The target is a DUF218 domain-containing protein from Gordonia: MVVVGAGVASPANADTGSTGSLGGGSSDLLTPNSQFLWQNPLGHYIVILGAKMGTFGQTPDVLARRLDVGAGLARSHPVNRVIVSGGNTWWLPVPEAQFMNIGLMRRGVPFWQMVNEAGSTSTVQNATNTVRMLKAMGASGAIIVTNGFHMPRAMNDFRAAAAKQHARLDLRTAYA

The starting design is a 68-residue minibinder: MKEKDRKEIKRLFKKHGIPEKIAKSAALAADGNASMEEKLKANQEILDGFDKLEKDLAALAEEEKREQ

Co-folded model of the target and the binder:
Amino acid sequence: MVVVGAGVASPANADTGSTGSLGGGSSDLLTPNSQFLWQNPLGHYIVILGAKMGTFGQTPDVLARRLDVGAGLARSHPVNRVIVSGGNTWWLPVPEAQFMNIGLMRRGVPFWQMVNEAGSTSTVQNATNTVRMLKAMGASGAIIVTNGFHMPRAMNDFRAAAAKQHARLDLRTAYA
Amino acid sequence: MKEKDRKEIKRLFKKHGIPEKIAKSAALAADGNASMEEKLKANQEILDGFDKLEKDLAALAEEEKREQ
């Protein structure tokens, strides 16, 4: 039992997913989300939900936090793929997903670990299209990365899409 | 948003070759014969291009503030 400074390593850290704030790599490895990804590296995905970009392509704070959390999971689990699910900001010449790709690359996640969902124009379409992708790729589960105030709506949309599409997905949460 | 700013943003993306660099990296990621060295180089080219783009976008954003 390791007690100094960090207390006892505990399974109770299960659903936070906020791994970027800690210097201890072993505590990240003990979280239920980390164990979930290890259980099925090819079938369990990390899904990061986008947010509206700033006028000149700035990354808003809410999206930066989602990218921090998602990148922390992705860096520790290089076989598990990351789906970035963003919409379109009409005045930008590229989808929001590409800004998210860059943000993850700067956080140490290589481009080839990412899969883009970029054809959506609404949060319902984001969930529908992402579940369709997960099903087509043979996925059995995913961790949804978003902020606490958006998580209930996101999970409702993803569970509804999974039910409609008859996709049997174990859906977990990582709060940014 | 002003139309001149929108046009300038489009020009800056083209100036730094962002769509082309992303397309190259995506093609290499799908290529079963591409080496890890090729993939890493393409990845770095994207990062380098975006670093330059973001400096230009920041300058544009600062210029817009002064005009307000």
């Amino acid at each position: 039992m390791v007690v100094v400074g960090a207390g006892v390593a505990s399974p109770a850290n299960a659903d936070t997913g906020s791994t970027g704030s800690l210097g201890g790599g072993s505590s990240d490895l003990l979280t239920p989300n980390s164990q979930f990804l290890w259980q099925n590296p090819l079938g369990h995905y990390i899904v990061i939900l986008g947010a509206k970009m700033g006028t000149f392509g700035q990354t808003p704070d809410v999206l930066a936090r989602r990218l921090d959390v998602g990148a922390g999971l992705a860096r520790s689990h290089p076989v598990n793929r990351v789906i970035v699910s963003g919409g379109n900001t009409w005045w930008l010449p590229v989808p929001e997903a590409q800004f998210m790709n860059i943000g993850l690359m700067r956080r140490g996640v290589p481009f080839w670990q990412m899969v883009n969902e970029a054809g959506s124009t609404s949060t319902v379409q984001n969930a529908t299209n992402t579940v369709r992708m997960l099903k087509a790729m043979g996925a059995s589960g995913a961790i949804i990365v978003t902020n606490g105030f958006h998580m209930p709506r996101a999970m409702n949309d993803f569970r509804a899409a999974a039910a409609k599409q008859h996709a049997r997905l174990d859906l977990r949460t990582a709060y940014a | 948003m002003k139309e001149k700013d929108r046009k300038e943003i489009k020009r800056l993306f083209k100036k730094h070759g962002i769509p082309e660099k992303i397309a190259k990296s995506a093609a290499l990621a799908a290529d079963g014969n591409a080496s890890m060295e090729e993939k890493l180089k393409a990845n770095q080219e994207i990062l380098d291009g975006f670093d330059k783009l973001e400096k230009d976008l920041a300058a544009l954003a600062e210029e817009e503030k002064r005009e307000q």

The target site is largely nonpolar. Loops supply Phe56 and the stretch from Trp90 to Val94, while helices supply Phe99, Ile102, Met105, Phe111, Trp112 and the positively charged Arg106. All three binder helices meet this surface.

All structures and binding effects described here are predicted by computation, not measured. Each mutant is compared with the parent sequence, the best design up to that point.

## Mutant 1: F13W+L57K

F13W+L57K is predicted to be strongly deleterious. In the parent, binder Phe13 in helix 1 rests against target Pro93, Val94 and Phe99, while binder Leu57 in helix 3 grazes target Phe56. The mutant cannot be placed reliably on the target. The larger ring, the new charge or both could be responsible.

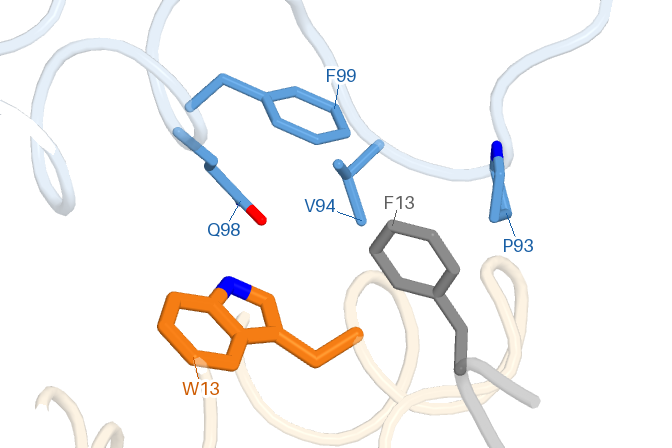
F13W near target Pro93, Val94 and Phe99, with the old side chain gray, the new one orange and target residues blue. Only one of the repeated predictions is pictured each time, with dashes for its possible hydrogen bonds; the description keeps to bonds found in a majority of the models.

## Mutant 2: L40K

L40K is expected to help, and it enters the parent sequence. This helix 3 position contacts target Trp112 with either side chain, so the contacts do not explain the gain. Lysine may lay its methylene groups against the ring while keeping its charge in water.

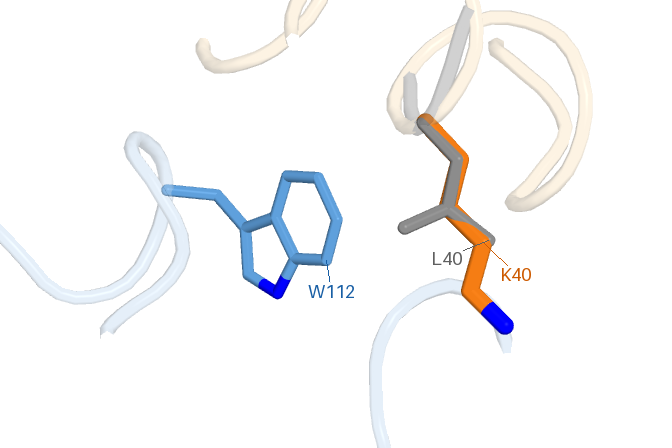
L40K beside target Trp112.

## Mutant 3: A34L+E54Y

Predicted binding is weaker with A34L+E54Y. Binder position 34, in a loop, makes no lasting target contact either way. In helix 3, Glu54 forms a salt bridge with target Arg106, whereas tyrosine lies against target Phe99, Ile102 and Arg106. The binder also gains contact with target Phe111, but its Lys40 and Phe50 leave target Trp112 and Phe99, respectively. The new packing may not repay the lost charge pair.

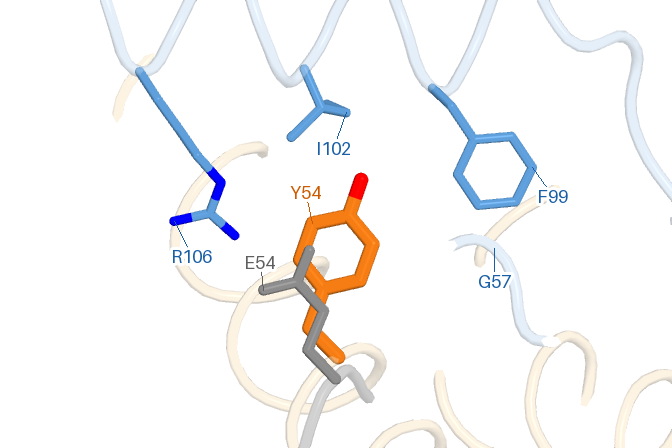
E54Y with target Phe99, Ile102 and Arg106.

## Mutant 4: F13I+M36L+E54Q

F13I+M36L+E54Q is predicted to destabilize the complex greatly. Binder Ile13 reaches target Val94 but, unlike phenylalanine, misses Pro93 and Phe99. Binder Gln54 offers target Arg106 a hydrogen bond in place of the salt bridge, while binder Leu36 in helix 3 preserves the contact with target Trp112. Losing the ring and losing the charge are both plausible causes, though neither is isolated.

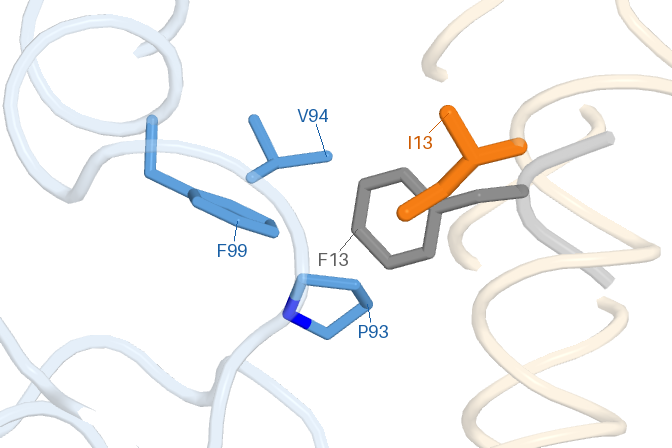
F13I with target Pro93, Val94 and Phe99.

## Mutant 5: K10H+E54D

K10H+E54D is predicted to be beneficial, and both mutations are kept. In helix 1, Lys10 only brushes target Pro93; histidine sits against it and hydrogen bonds to the backbone of target Trp91. Binder Asp54, though shorter than glutamate, retains the salt bridge with target Arg106. The pair thus adds contact without giving up the charge interaction, but the share of each mutation is unknown.

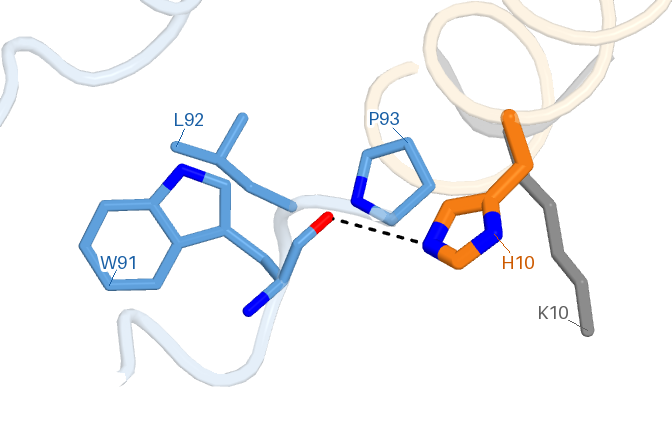
K10H beside target Trp91, Leu92 and Pro93.

## Mutant 6: L47D

L47D is expected to hurt badly. Leu47 in binder helix 3 lies against target Met105 and Arg106, and with aspartate no dependable binding arrangement emerges. An acid near arginine might seem attractive, but it probably removes needed hydrophobic surface and forces a charge against the methionine.

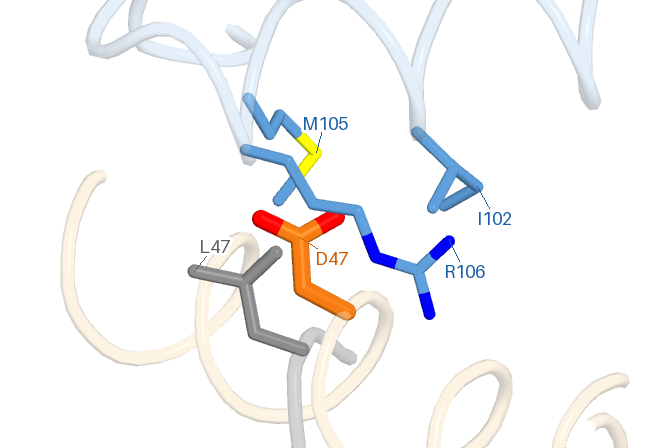
L47D near target Ile102, Met105 and Arg106.

## Mutant 7: A26G+F50I

With A26G+F50I, predicted binding is much weaker. Removing the methyl group of Ala26 in helix 2 nearly ends its contact with target Phe111, and glycine also tends to loosen helices. In helix 3, Phe50 spans target Phe99 and Ile102; isoleucine keeps Ile102 but trades Phe99 for Met105 and Arg106. Binder Phe13 also slips off target Pro93. Lost aromatic packing, a more flexible helix or both may account for the result.

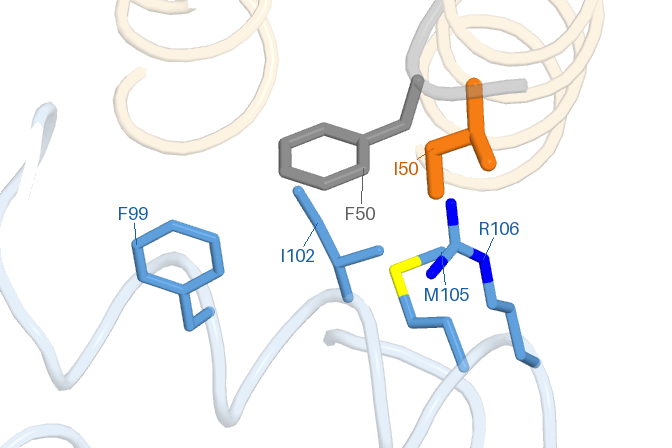
F50I among target Phe99, Ile102, Met105 and Arg106.

## Mutant 8: L47Y

L47Y is predicted to be highly deleterious. Tyrosine touches target Met105 and Arg106 just as leucine does, so the contacts alone give no reason. Taken with L47D, the result suggests that this position needs a nonpolar side chain of moderate size.

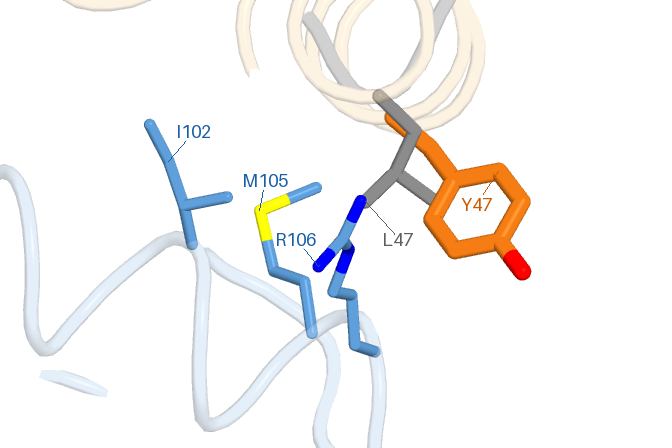
L47Y near target Ile102, Met105 and Arg106.

## Mutant 9: L60E

A large destabilization of the complex is predicted for L60E. Leu60, late in binder helix 3, covers target Phe56, and the mutant's position on the target is uncertain. A carboxylate is costly to withdraw from water and is probably a poor partner for this nonpolar ring.

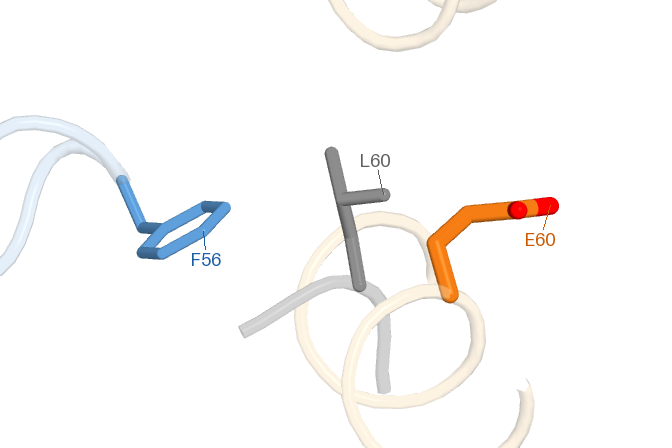
L60E with target Phe56.

## Mutant 10: M36W+K39F

M36W+K39F is expected to hurt considerably. Met36 and Lys39, early in binder helix 3, both lean on target Trp112, but the mutant yields no trustworthy model of the complex. Flexible chains may fit around the indole in a way that bulky, rigid rings cannot, although either mutation could dominate.

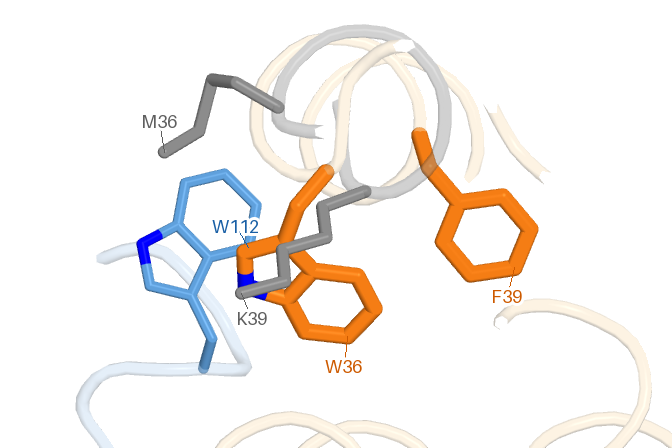
M36W+K39F around target Trp112.

## Mutant 11: I46M+L57S+L60K

Predicted binding is far weaker for I46M+L57S+L60K. In the parent's helix 3, Ile46 meets target Met105, while Leu60 and, marginally, Leu57 meet target Phe56. The mutant has no well-defined placement. Polar replacements beside Phe56 are a likely cause, consistent with L60E, but I46M cannot be judged separately.

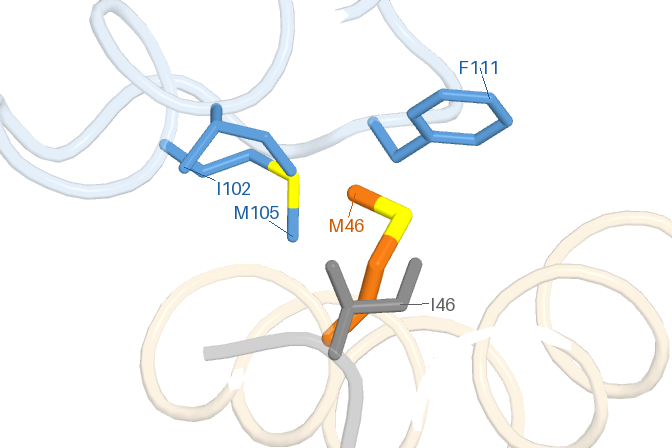
I46M near target Ile102, Met105 and Phe111.

## Mutant 12: D5Y

D5Y is predicted to stabilize the complex and joins the parent sequence. Both side chains reach from helix 1 to target Phe56, but an aromatic ring presumably suits that neighbor better than a carboxylate. Elsewhere, binder Ile9 picks up target Leu92, and binder Ala29 and Lys39 pick up target Phe111, while binder Met1 leaves target Thr55.

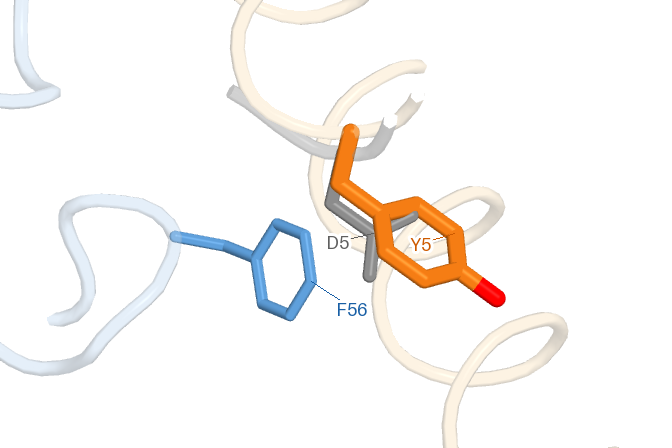
D5Y beside target Phe56.

## Mutant 13: F13P

F13P is predicted to be deleterious. Proline keeps contact with target Pro93 and Val94 but falls short of Phe99. Binder Met1 and Arg6 also lose target Trp91, and binder Ile9 loses target Leu92. Proline lacks a backbone amide hydrogen, so distortion of helix 1 may add to the cost of losing the aromatic ring.

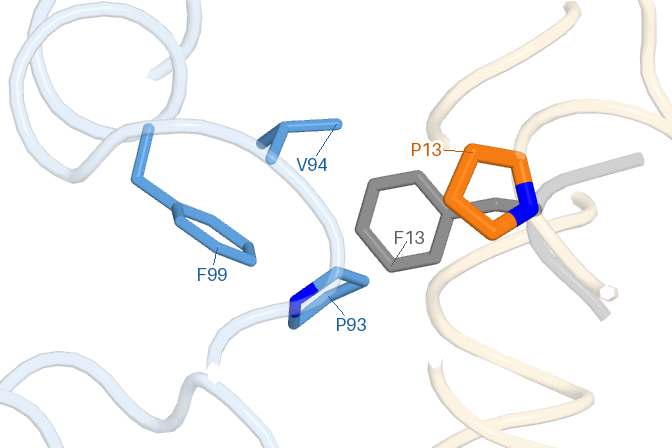
F13P with target Pro93, Val94 and Phe99.

## Mutant 14: P19F+A29L+N43Q

Predicted binding is stronger with P19F+A29L+N43Q, and all three mutations are carried forward. In helix 2, Pro19 has no persistent target contact, whereas phenylalanine reaches target Pro93 and Val94. Leu29, in the same helix, adds target Trp112 to alanine's contact with Phe111. In helix 3, Gln43 keeps asparagine's contacts with target Met105, Phe111 and Trp112 and its hydrogen bond to the Phe111 backbone, and extends to Pro110.

Some interactions disappear, including the hydrogen bond from binder His10 to target Trp91. Broader packing apparently outweighs these losses, though no single mutation can be credited.

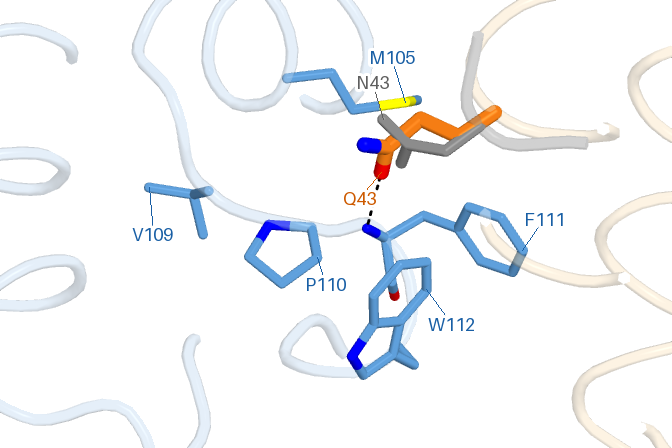
N43Q with target Met105, Pro110, Phe111 and Trp112.

## Mutant 15: Q43F+L57M+A61W

Q43F+L57M+A61W is expected to hurt. Binder Phe43 has the same target neighbors as glutamine but cannot hydrogen bond to the backbone of target Phe111. Farther along helix 3, Met57 and Trp61 stay on target Phe56, with the tryptophan also reaching target Gln58. Binder Lys39 and Lys40 lose target Phe111 and Trp112, respectively. The missing hydrogen bond is a plausible cause, but added bulk may contribute.

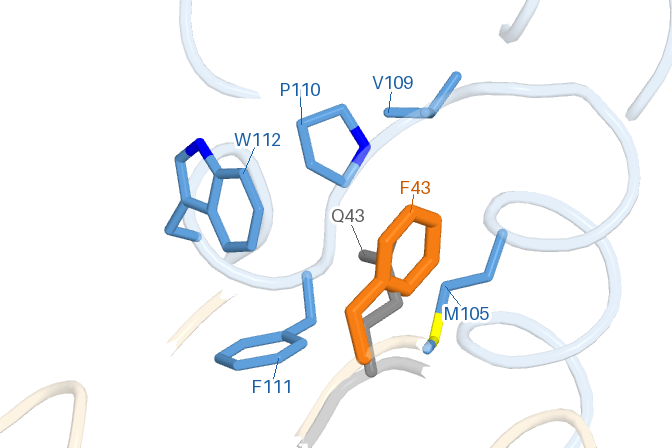
Q43F with target Met105, Pro110, Phe111 and Trp112.

## The final design

Mutant 14 is the best design overall, with a confidently modelled interface and predicted binding far stronger than at the start. It carries D5Y+K10H+P19F+A29L+L40K+N43Q+E54D.

Final sequence: MKEKYRKEIHRLFKKHGIFEKIAKSAALLADGNASMEEKKKAQQEILDGFDKLDKDLAALAEEEKREQ

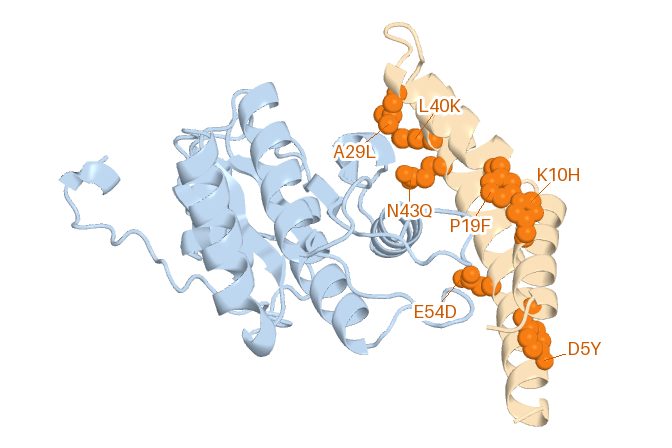
The final complex, with the target pale blue, the binder pale orange and side chains that differ from the start as orange spheres.

The predictions favor a binder that covers the target's exposed nonpolar groups with well-fitted side chains. Target Phe56 is suited by an aromatic residue at binder position 5 and leucine at 60. Target Pro93, Val94, Phe99 and Ile102 are covered by binder phenylalanines at 13, 19 and 50, and target Met105 by aliphatic residues at 46 and 47. Around target Phe111 and Trp112, the favored binder set is Leu29 with flexible Met36, Lys39 and Lys40.

Polar groups are favored where they have a partner: an amide at binder position 43 for the backbone of target Phe111, and acids at binder positions 51 and 54 for target Arg106. Single mutations argue against an acid at binder position 47 or 60, tyrosine at 47 and proline at 13. Less directly, combined mutations argue against other replacements of Phe13 or Phe50, large rings at 36 and 39, and giving up the hydrogen bond at 43 or the salt bridge at 54 for extra bulk.